Researcher: A phenylalanine on a target helix sits among side chains from several binder helices. The target is a DUF1871 domain-containing protein from Salinicoccus.

Target sequence: MNPEGNVELYRVIENWNPMKEDEDMDYDAEIYDIIAILYDHPSKEDAALGVQSIFEFAFSVRVPLKDIHPMVENAHHIIDIYKS

Starting minibinder: MSEEERLMLEIRAILRTLSRPTRVLLILLRALGKSIDLGKMLEYVKVFAKGDSEKILETIDEFFEIFAEHRKERGEESSEEAKAAFLQ

The two are predicted to dock like this:
């Protein structure tokens, strides 16, 4: 995996994160879990369900899938760029 | 505290002790598995936390079947191909 690709993925997820206004919390572990899902499950639908479940277990927050889908699409595009 | 909240907190605590690949796998099992309630999820995370290799392999086999059924419901049709791709 290209290190520059991982940095860009981290930035995309961090900027998208619906919990970002709570600046007192560290979300690094959850961001890395999301990255792992994005690499393991190329289906946009499956990845989005996994992201939703991460937030449910970590924060007891249900993020609507419609808010997750654009981030997953962008992230998969980034992965495709750095894979080639 | 409700029983569901207690189960969620216990599952969360155990998930945090697992390696990231294992934690992600179990989270996806819950996310994609229609029949997996919080009690079953707790059972699974405990199996991985104990490191019982035979139970872990049985759980992974169940996980592949759940993923295959999920893809079949979406019309992707090939559970054997999905299982092979996942194992790579």
């Amino acid at each position: 995996m290209n290190p520059e690709g991982n940095v860009e993925l981290y930035r995309v997820i961090e900027n998208w994160n619906p919990m970002k206004e709570d600046e007192d919390m560290d979300y690094d572990a959850e961001i890395y879990d999301i990255i792992a899902i994005l690499y393991d499950h190329p289906s946009k639908e499956d990845a989005a369900l996994g992201v939703q479940s991460i937030f449910e277990f970590a924060f007891s927050v249900r993020v609507p899938l419609k808010d997750i889908h654009p981030m997953v699409e962008n992230a998969h595009h980034i992965i495709d760029i750095y894979k080639s | 505290m409700s029983e569901e909240e207690r189960l969620m907190l216990e599952i969360r605590a155990i998930l945090r002790t697992l390696s990231r690949p294992t934690r992600v796998l179990l989270i996806l099992l819950r996310a994609l598995g229609k029949s997996i309630d919080l009690g079953k999820m707790l059972e699974y995370v405990k199996v991985f936390a104990k490191g019982d290799s035979e139970k872990i392999l049985e759980t992974i086999d169940e996980f592949f079947e759940i993923f295959a059924e999920h893809r079949k419901e979406r019309g992707e049709e090939s559970s054997e191909e999905a299982k092979a791709a996942f194992l790579q």

Modeller: That is the target's Phe57. All structures and effects on binding here come from prediction, not laboratory measurement. Each trial mutates the binder and is compared with the baseline, the best design so far.

Researcher: What about L28I+L32W? On helix 2, Leu28 touches target His41, and Leu32 touches target Asp46 and Leu49.

Modeller: Predicted binding is much weaker, with no reliable docking. Tryptophan may be too bulky, or isoleucine's branching may fit poorly.

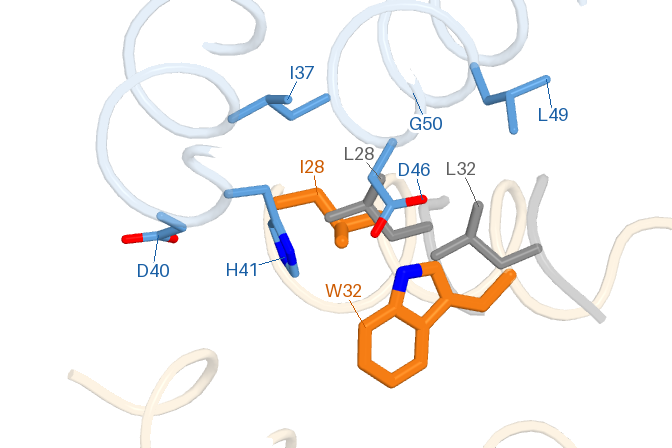
L28I+L32W overlaid on the baseline pose near His41, Asp46 and Leu49, with old side chains gray, new ones orange and target residues blue. Each close-up shows one of several predicted models, with close polar atoms joined by dashes; some don't hold up in repeat predictions, and the text doesn't count them.

Researcher: And R20L+R74E? Arg20 on helix 2 contacts target Tyr32 and Ala36 and salt-bridges Asp33. Arg74 on helix 4 bonds to target Ser43 and Asp46.

Modeller: The pair ranks far worse, and the binder's placement becomes uncertain. Both mutations remove positive charge facing an aspartate, which probably matters.

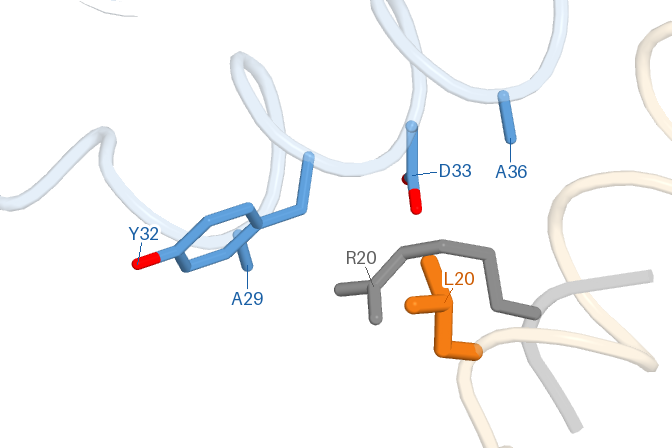
R20L near target Tyr32, Asp33 and Ala36.

Researcher: Ile11 on helix 1 rests against target Phe57. How does I11M fare?

Modeller: Predicted affinity decreases. Methionine still meets the ring, which gains binder Ile27 as a neighbour but loses binder Met41. The flexible side chain may unsettle this cluster.

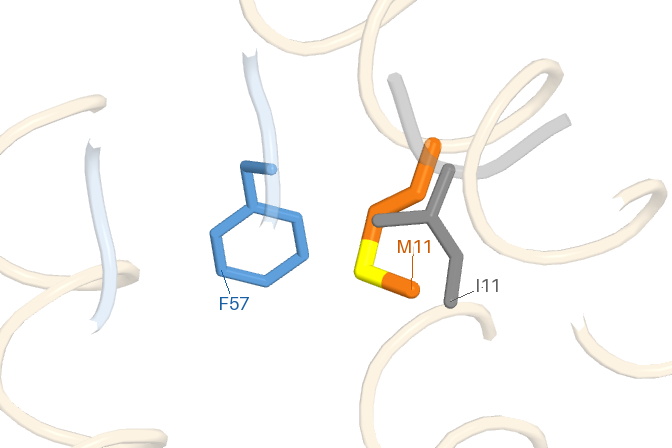
I11M beside target Phe57.

Researcher: What of I11L+V24F, changing that isoleucine along with helix 2's Val24, which lies against target Asp33 and Ile37?

Modeller: The calculation strongly disfavors it and finds no convincing complex. A ring at 24 could crowd the target helix, though Leu11 may also contribute.

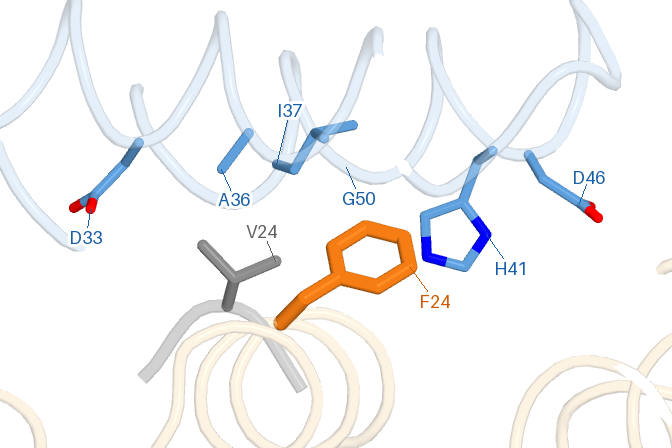
V24F near target Asp33, Ala36 and Ile37.

Researcher: I11F+F67S changes the same Phe57 neighbour, plus Phe67 on helix 4, which touches target His41.

Modeller: The modelled interaction gets much weaker, leaving no trustworthy pose. Crowding at 11 and lost aromatic packing at 67 are both plausible.

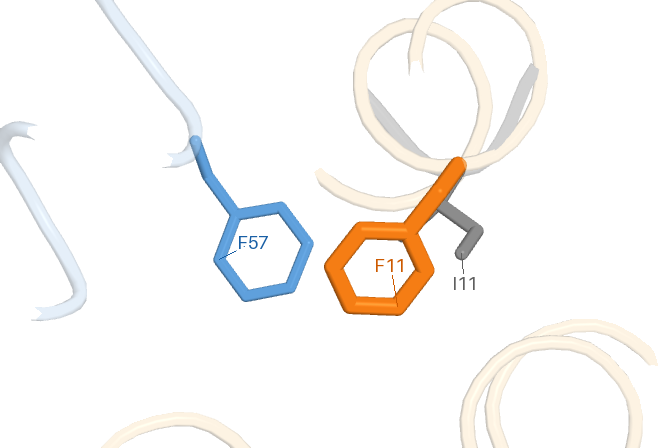
I11F overlaid on the baseline pose beside target Phe57.

Researcher: What does V24D do alone, where valine meets target Asp33 and Ile37?

Modeller: Predicted affinity decreases sharply, and no clear binding mode remains. Aspartate would likely repel Asp33 and be costly to bury against Ile37.

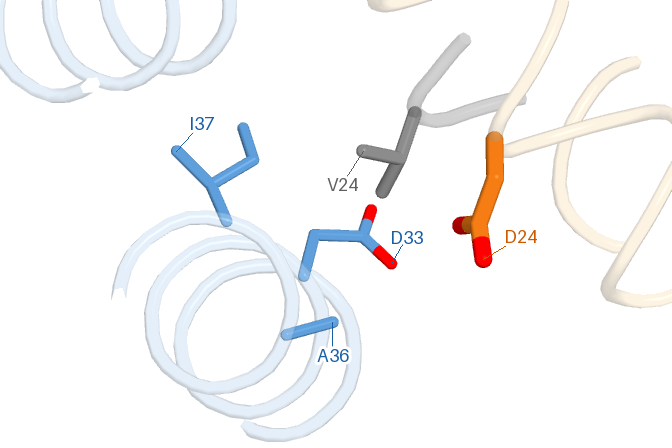
V24D near target Asp33, Ala36 and Ile37.

Researcher: Phe63 on helix 4 has no consistent contact with the target. What about F63A?

Modeller: It ranks better and becomes the baseline. Alanine makes no steady contact either, so the interface offers no explanation. The binder's own helices may settle differently.

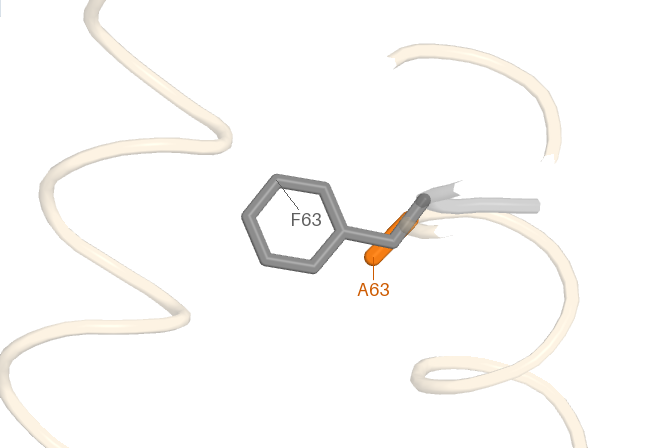
F63A, with no target residue close enough to draw.

Researcher: And R12K+R30E? Arg12 on helix 1 lies against target Phe57 and Ala58, hydrogen-bonding to the latter's backbone. Arg30 on helix 2 also touches Phe57.

Modeller: Predicted binding is far weaker, without a dependable pose. Lysine lacks arginine's flat, multi-donor tip, and glutamate adds negative charge toward an acidic surface. Either could be responsible.

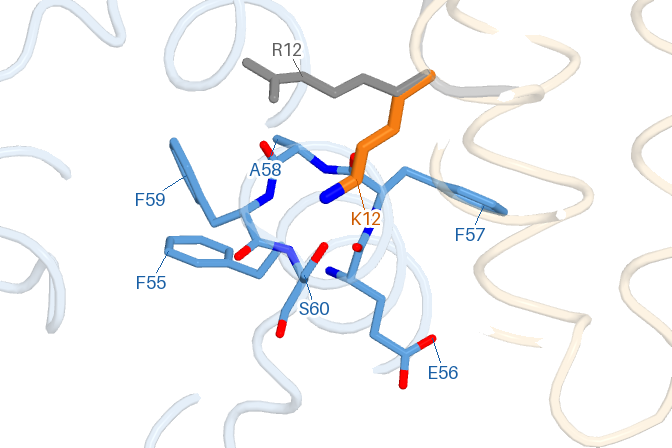
R12K overlaid on the baseline pose near target Phe57, Ala58 and Ser60.

Researcher: In L28S+K72A, Leu28 now touches target Ile37 and His41, while Lys72 on helix 4 has no regular partner there.

Modeller: The calculation favors it, so both mutations join the baseline. Ser28 hydrogen-bonds to His41, and binder Val24 reaches target Ala36, although binder Arg12 loses its Ala58 backbone bond. A small polar group may suit the histidine, but Ala72, still without steady contact, could contribute too.

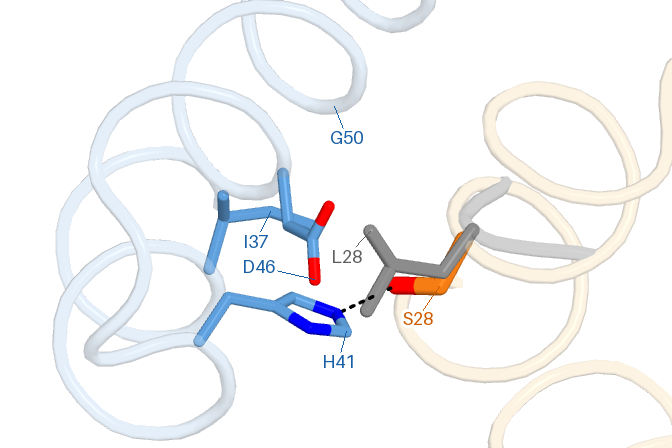
L28S near target Ile37 and His41.

Researcher: How about L32F+H70S? Leu32 contacts target Asp46 and Leu49, and His70 on helix 4 hydrogen-bonds to Asp46.

Modeller: That ranks much worse. Phe32 keeps leucine's partners and adds target His41, but Ser70 only grazes Asp46, and binder Leu38 leaves target Phe57. The lost hydrogen bond or the added bulk may explain it.

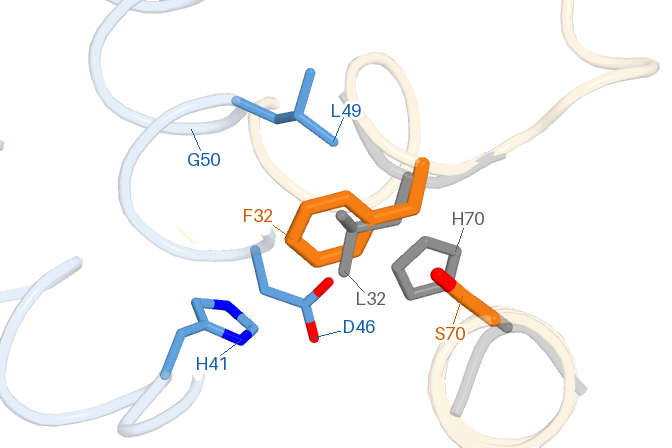
L32F+H70S near target His41, Asp46 and Leu49.

Researcher: R20E+M41A replaces Arg20, which touches target Tyr32 and pairs with Asp33, and helix 3's Met41, which touches target Phe57.

Modeller: Predicted affinity decreases steeply, and the docking is unresolved. Glutamate would face a like charge, while alanine would leave the ring less covered.

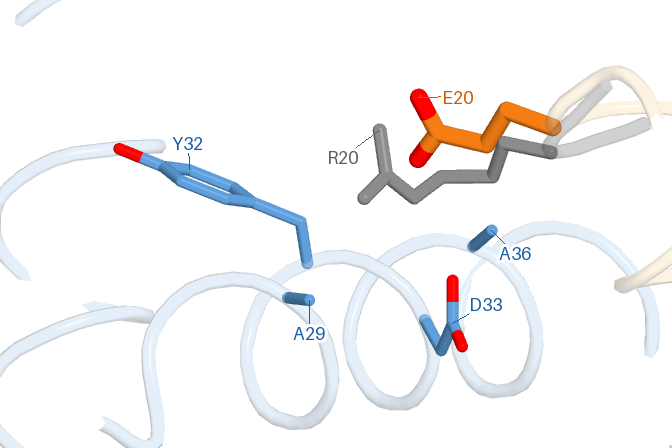
R20E overlaid on the baseline pose near target Tyr32 and Asp33.

Researcher: What about R12F? Arg12 contacts target Phe57 and Ala58, with hydrogen bonds to Ser60 and the Phe57 backbone.

Modeller: The modelled interaction gets weaker. Phenylalanine keeps the packing but cannot make those bonds, and binder Leu38 slips off Phe57. This position seems to need polar bonding as well as size.

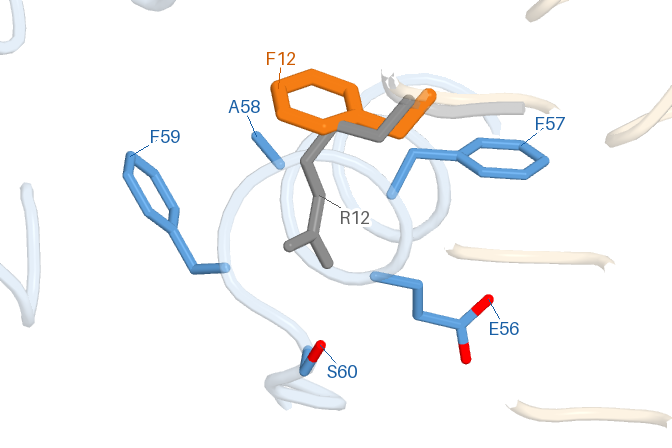
R12F near target Phe57, Ala58 and Ser60.

Researcher: And M8L+R71N? Met8 on helix 1 lies against target Glu56 and Phe57. Arg71 on helix 4 brushes target Asp40, His41 and Asp46.

Modeller: Predicted affinity increases, making this the baseline. Leu8 adds target Ser60 to methionine's partners, and Asn71 only skims Asp46. Binder Arg12 regains its Ala58 backbone bond, and binder Arg30 salt-bridges Glu56, though close to target Arg62. Binder Val24 loses Asp33. Leucine may seat helix 1 more snugly, but the two mutations cannot be separated.

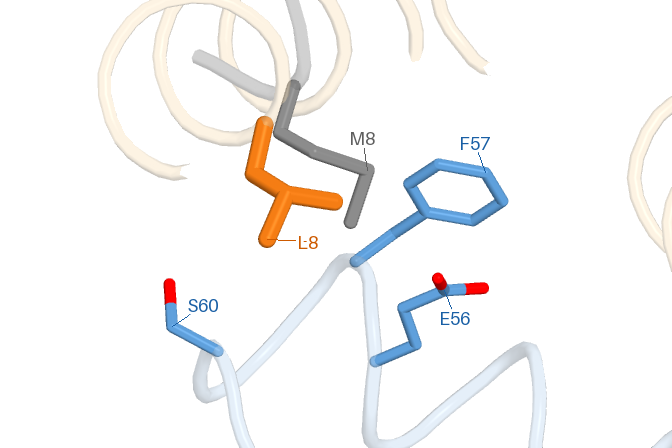
M8L near target Glu56, Phe57 and Ser60.

Researcher: E4W+R20D replaces helix 1's Glu4, near the like-charged target Glu56, and Arg20, still against target Tyr32 and Asp33.

Modeller: It is heavily disfavored by the calculation, with no credible pose. Any relief of repulsion at 4 is probably outweighed by an acid facing Asp33, although tryptophan could itself be harmful.

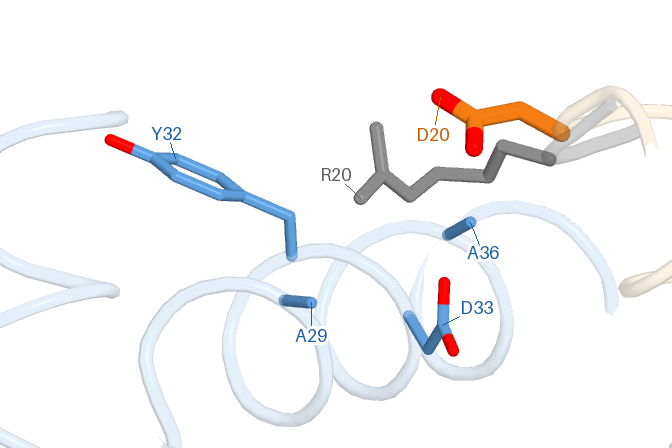
R20D overlaid on the baseline pose near target Tyr32 and Asp33.

Researcher: Binder Ala49 on helix 3 and Ser53 on helix 4 lack steady target contacts. What happens with A49Q+S53E?

Modeller: Predicted binding is essentially unchanged, and the baseline stays. Neither new side chain engages the target, which likely explains the tolerance.

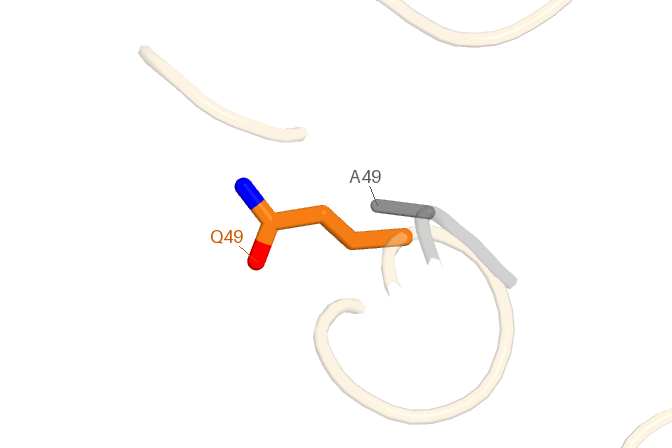
A49Q, with no target residue within drawing range.

Researcher: How does V24L+H70Y fare? Val24 now meets target Ala36 and Ile37, while His70 touches and hydrogen-bonds to target Asp46.

Modeller: It ranks far worse. Tyr70 preserves both interactions, Leu24 trades Ala36 for Asp33, and binder Arg20 loses target Tyr32. Larger side chains may push the helices out of place even with the hydrogen bond intact.

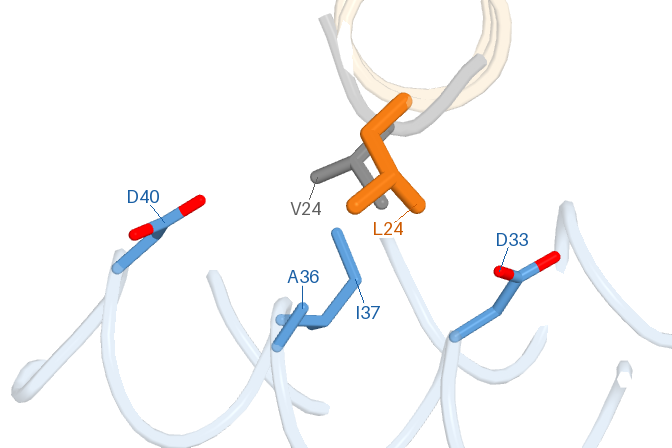
V24L near target Asp33, Ala36 and Ile37.

Researcher: L32K+A72K replaces Leu32, which rests on target Asp46, and restores lysine at 72, where alanine has no steady contact.

Modeller: Predicted binding is weaker. Lys32 salt-bridges Asp46 and hydrogen-bonds to target His41, and binder Arg30 reaches target Ser53, but binder Val24 loses both Ala36 and Ile37. The polar gains may not repay that lost packing. Lys72 makes no lasting contact, yet could matter indirectly.

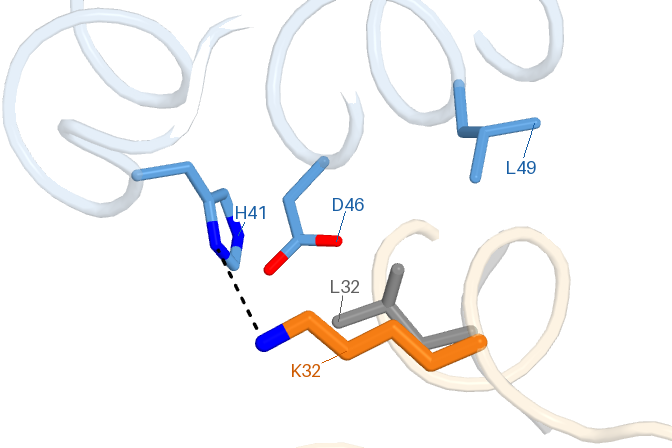
L32K near target His41, Asp46 and Leu49.

Researcher: And L8T+L38H? Leu8 touches target Glu56, Phe57 and Ser60, and Leu38 on helix 3 also touches Phe57.

Modeller: The modelled interaction gets much weaker. Thr8 keeps only Phe57, while His38 gives up the ring for a hydrogen bond to Glu56. Binder Arg30 no longer sits near target Arg62, but thinner nonpolar cover around Phe57 probably dominates.

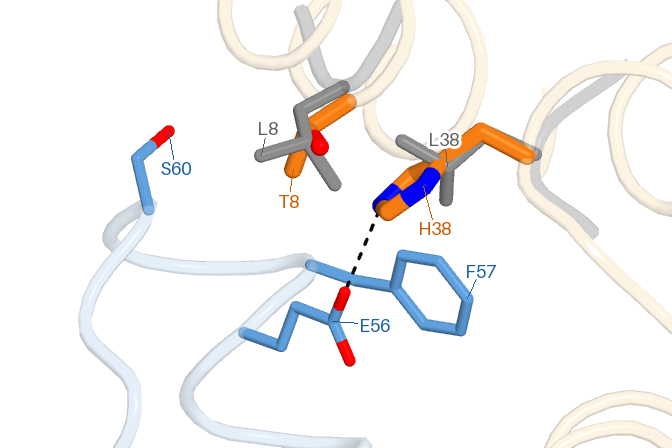
L8T+L38H near target Glu56, Phe57 and Ser60.

Researcher: What about L29A, on helix 2, where leucine has no consistent target contact?

Modeller: It ranks about the same and is not kept. Alanine has no steady contact either, so the extra bulk appears dispensable.

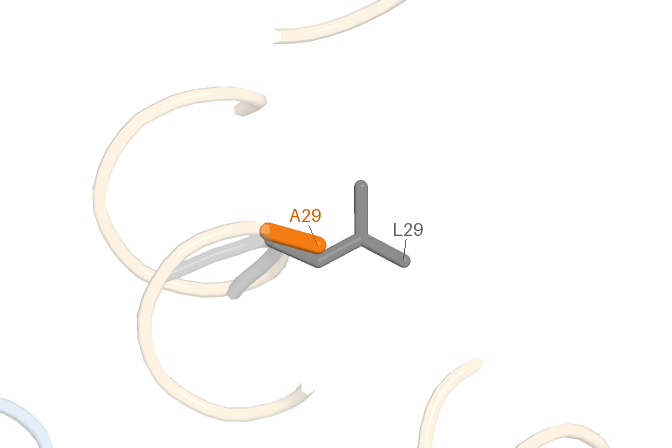
L29A, with no target residue near enough to show.

Researcher: Which design comes out best overall?

Modeller: The one carrying M8L+L28S+F63A+R71N+K72A. It ranks far better than the start, with a confidently predicted interface.

Final sequence: MSEEERLLLEIRAILRTLSRPTRVLLISLRALGKSIDLGKMLEYVKVFAKGDSEKILETIDEAFEIFAEHNAERGEESSEEAKAAFLQ

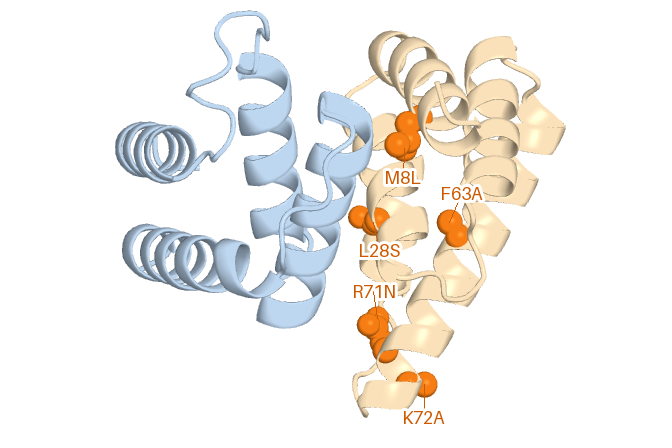
The final complex, target pale blue and binder pale orange, with side chains changed from the start as orange spheres.

Researcher: So what does this target want from a binder?

Modeller: The predictions favor nonpolar cover for target Phe57, from binder Leu8, Ile11, Leu15, Leu38 and Met41, with Arg12 hydrogen-bonding to the nearby target backbone and Ser60. Along helix 2, the best design sets compact Val24 against target Ala36 and Ile37, Ile27 against Gly50, Ser53 and Ile54, small polar Ser28 at His41, and Leu32 at Asp46.

Around these, basic and hydrogen-bonding side chains meet the target's acids: binder Arg20 and Arg23 at Asp33, Arg30 at Glu56, His70 at Asp46, and Arg74 at Glu45 and Asp46. Away from the interface, alanine is favored over phenylalanine at 63.

The calculations argue against acids facing those acids, larger residues at 24 or 32, replacing Ile11, and trading nonpolar packing for an extra polar bond. Much of that evidence comes from paired mutations, so the clearest cautions are the single ones: I11M, R12F and especially V24D.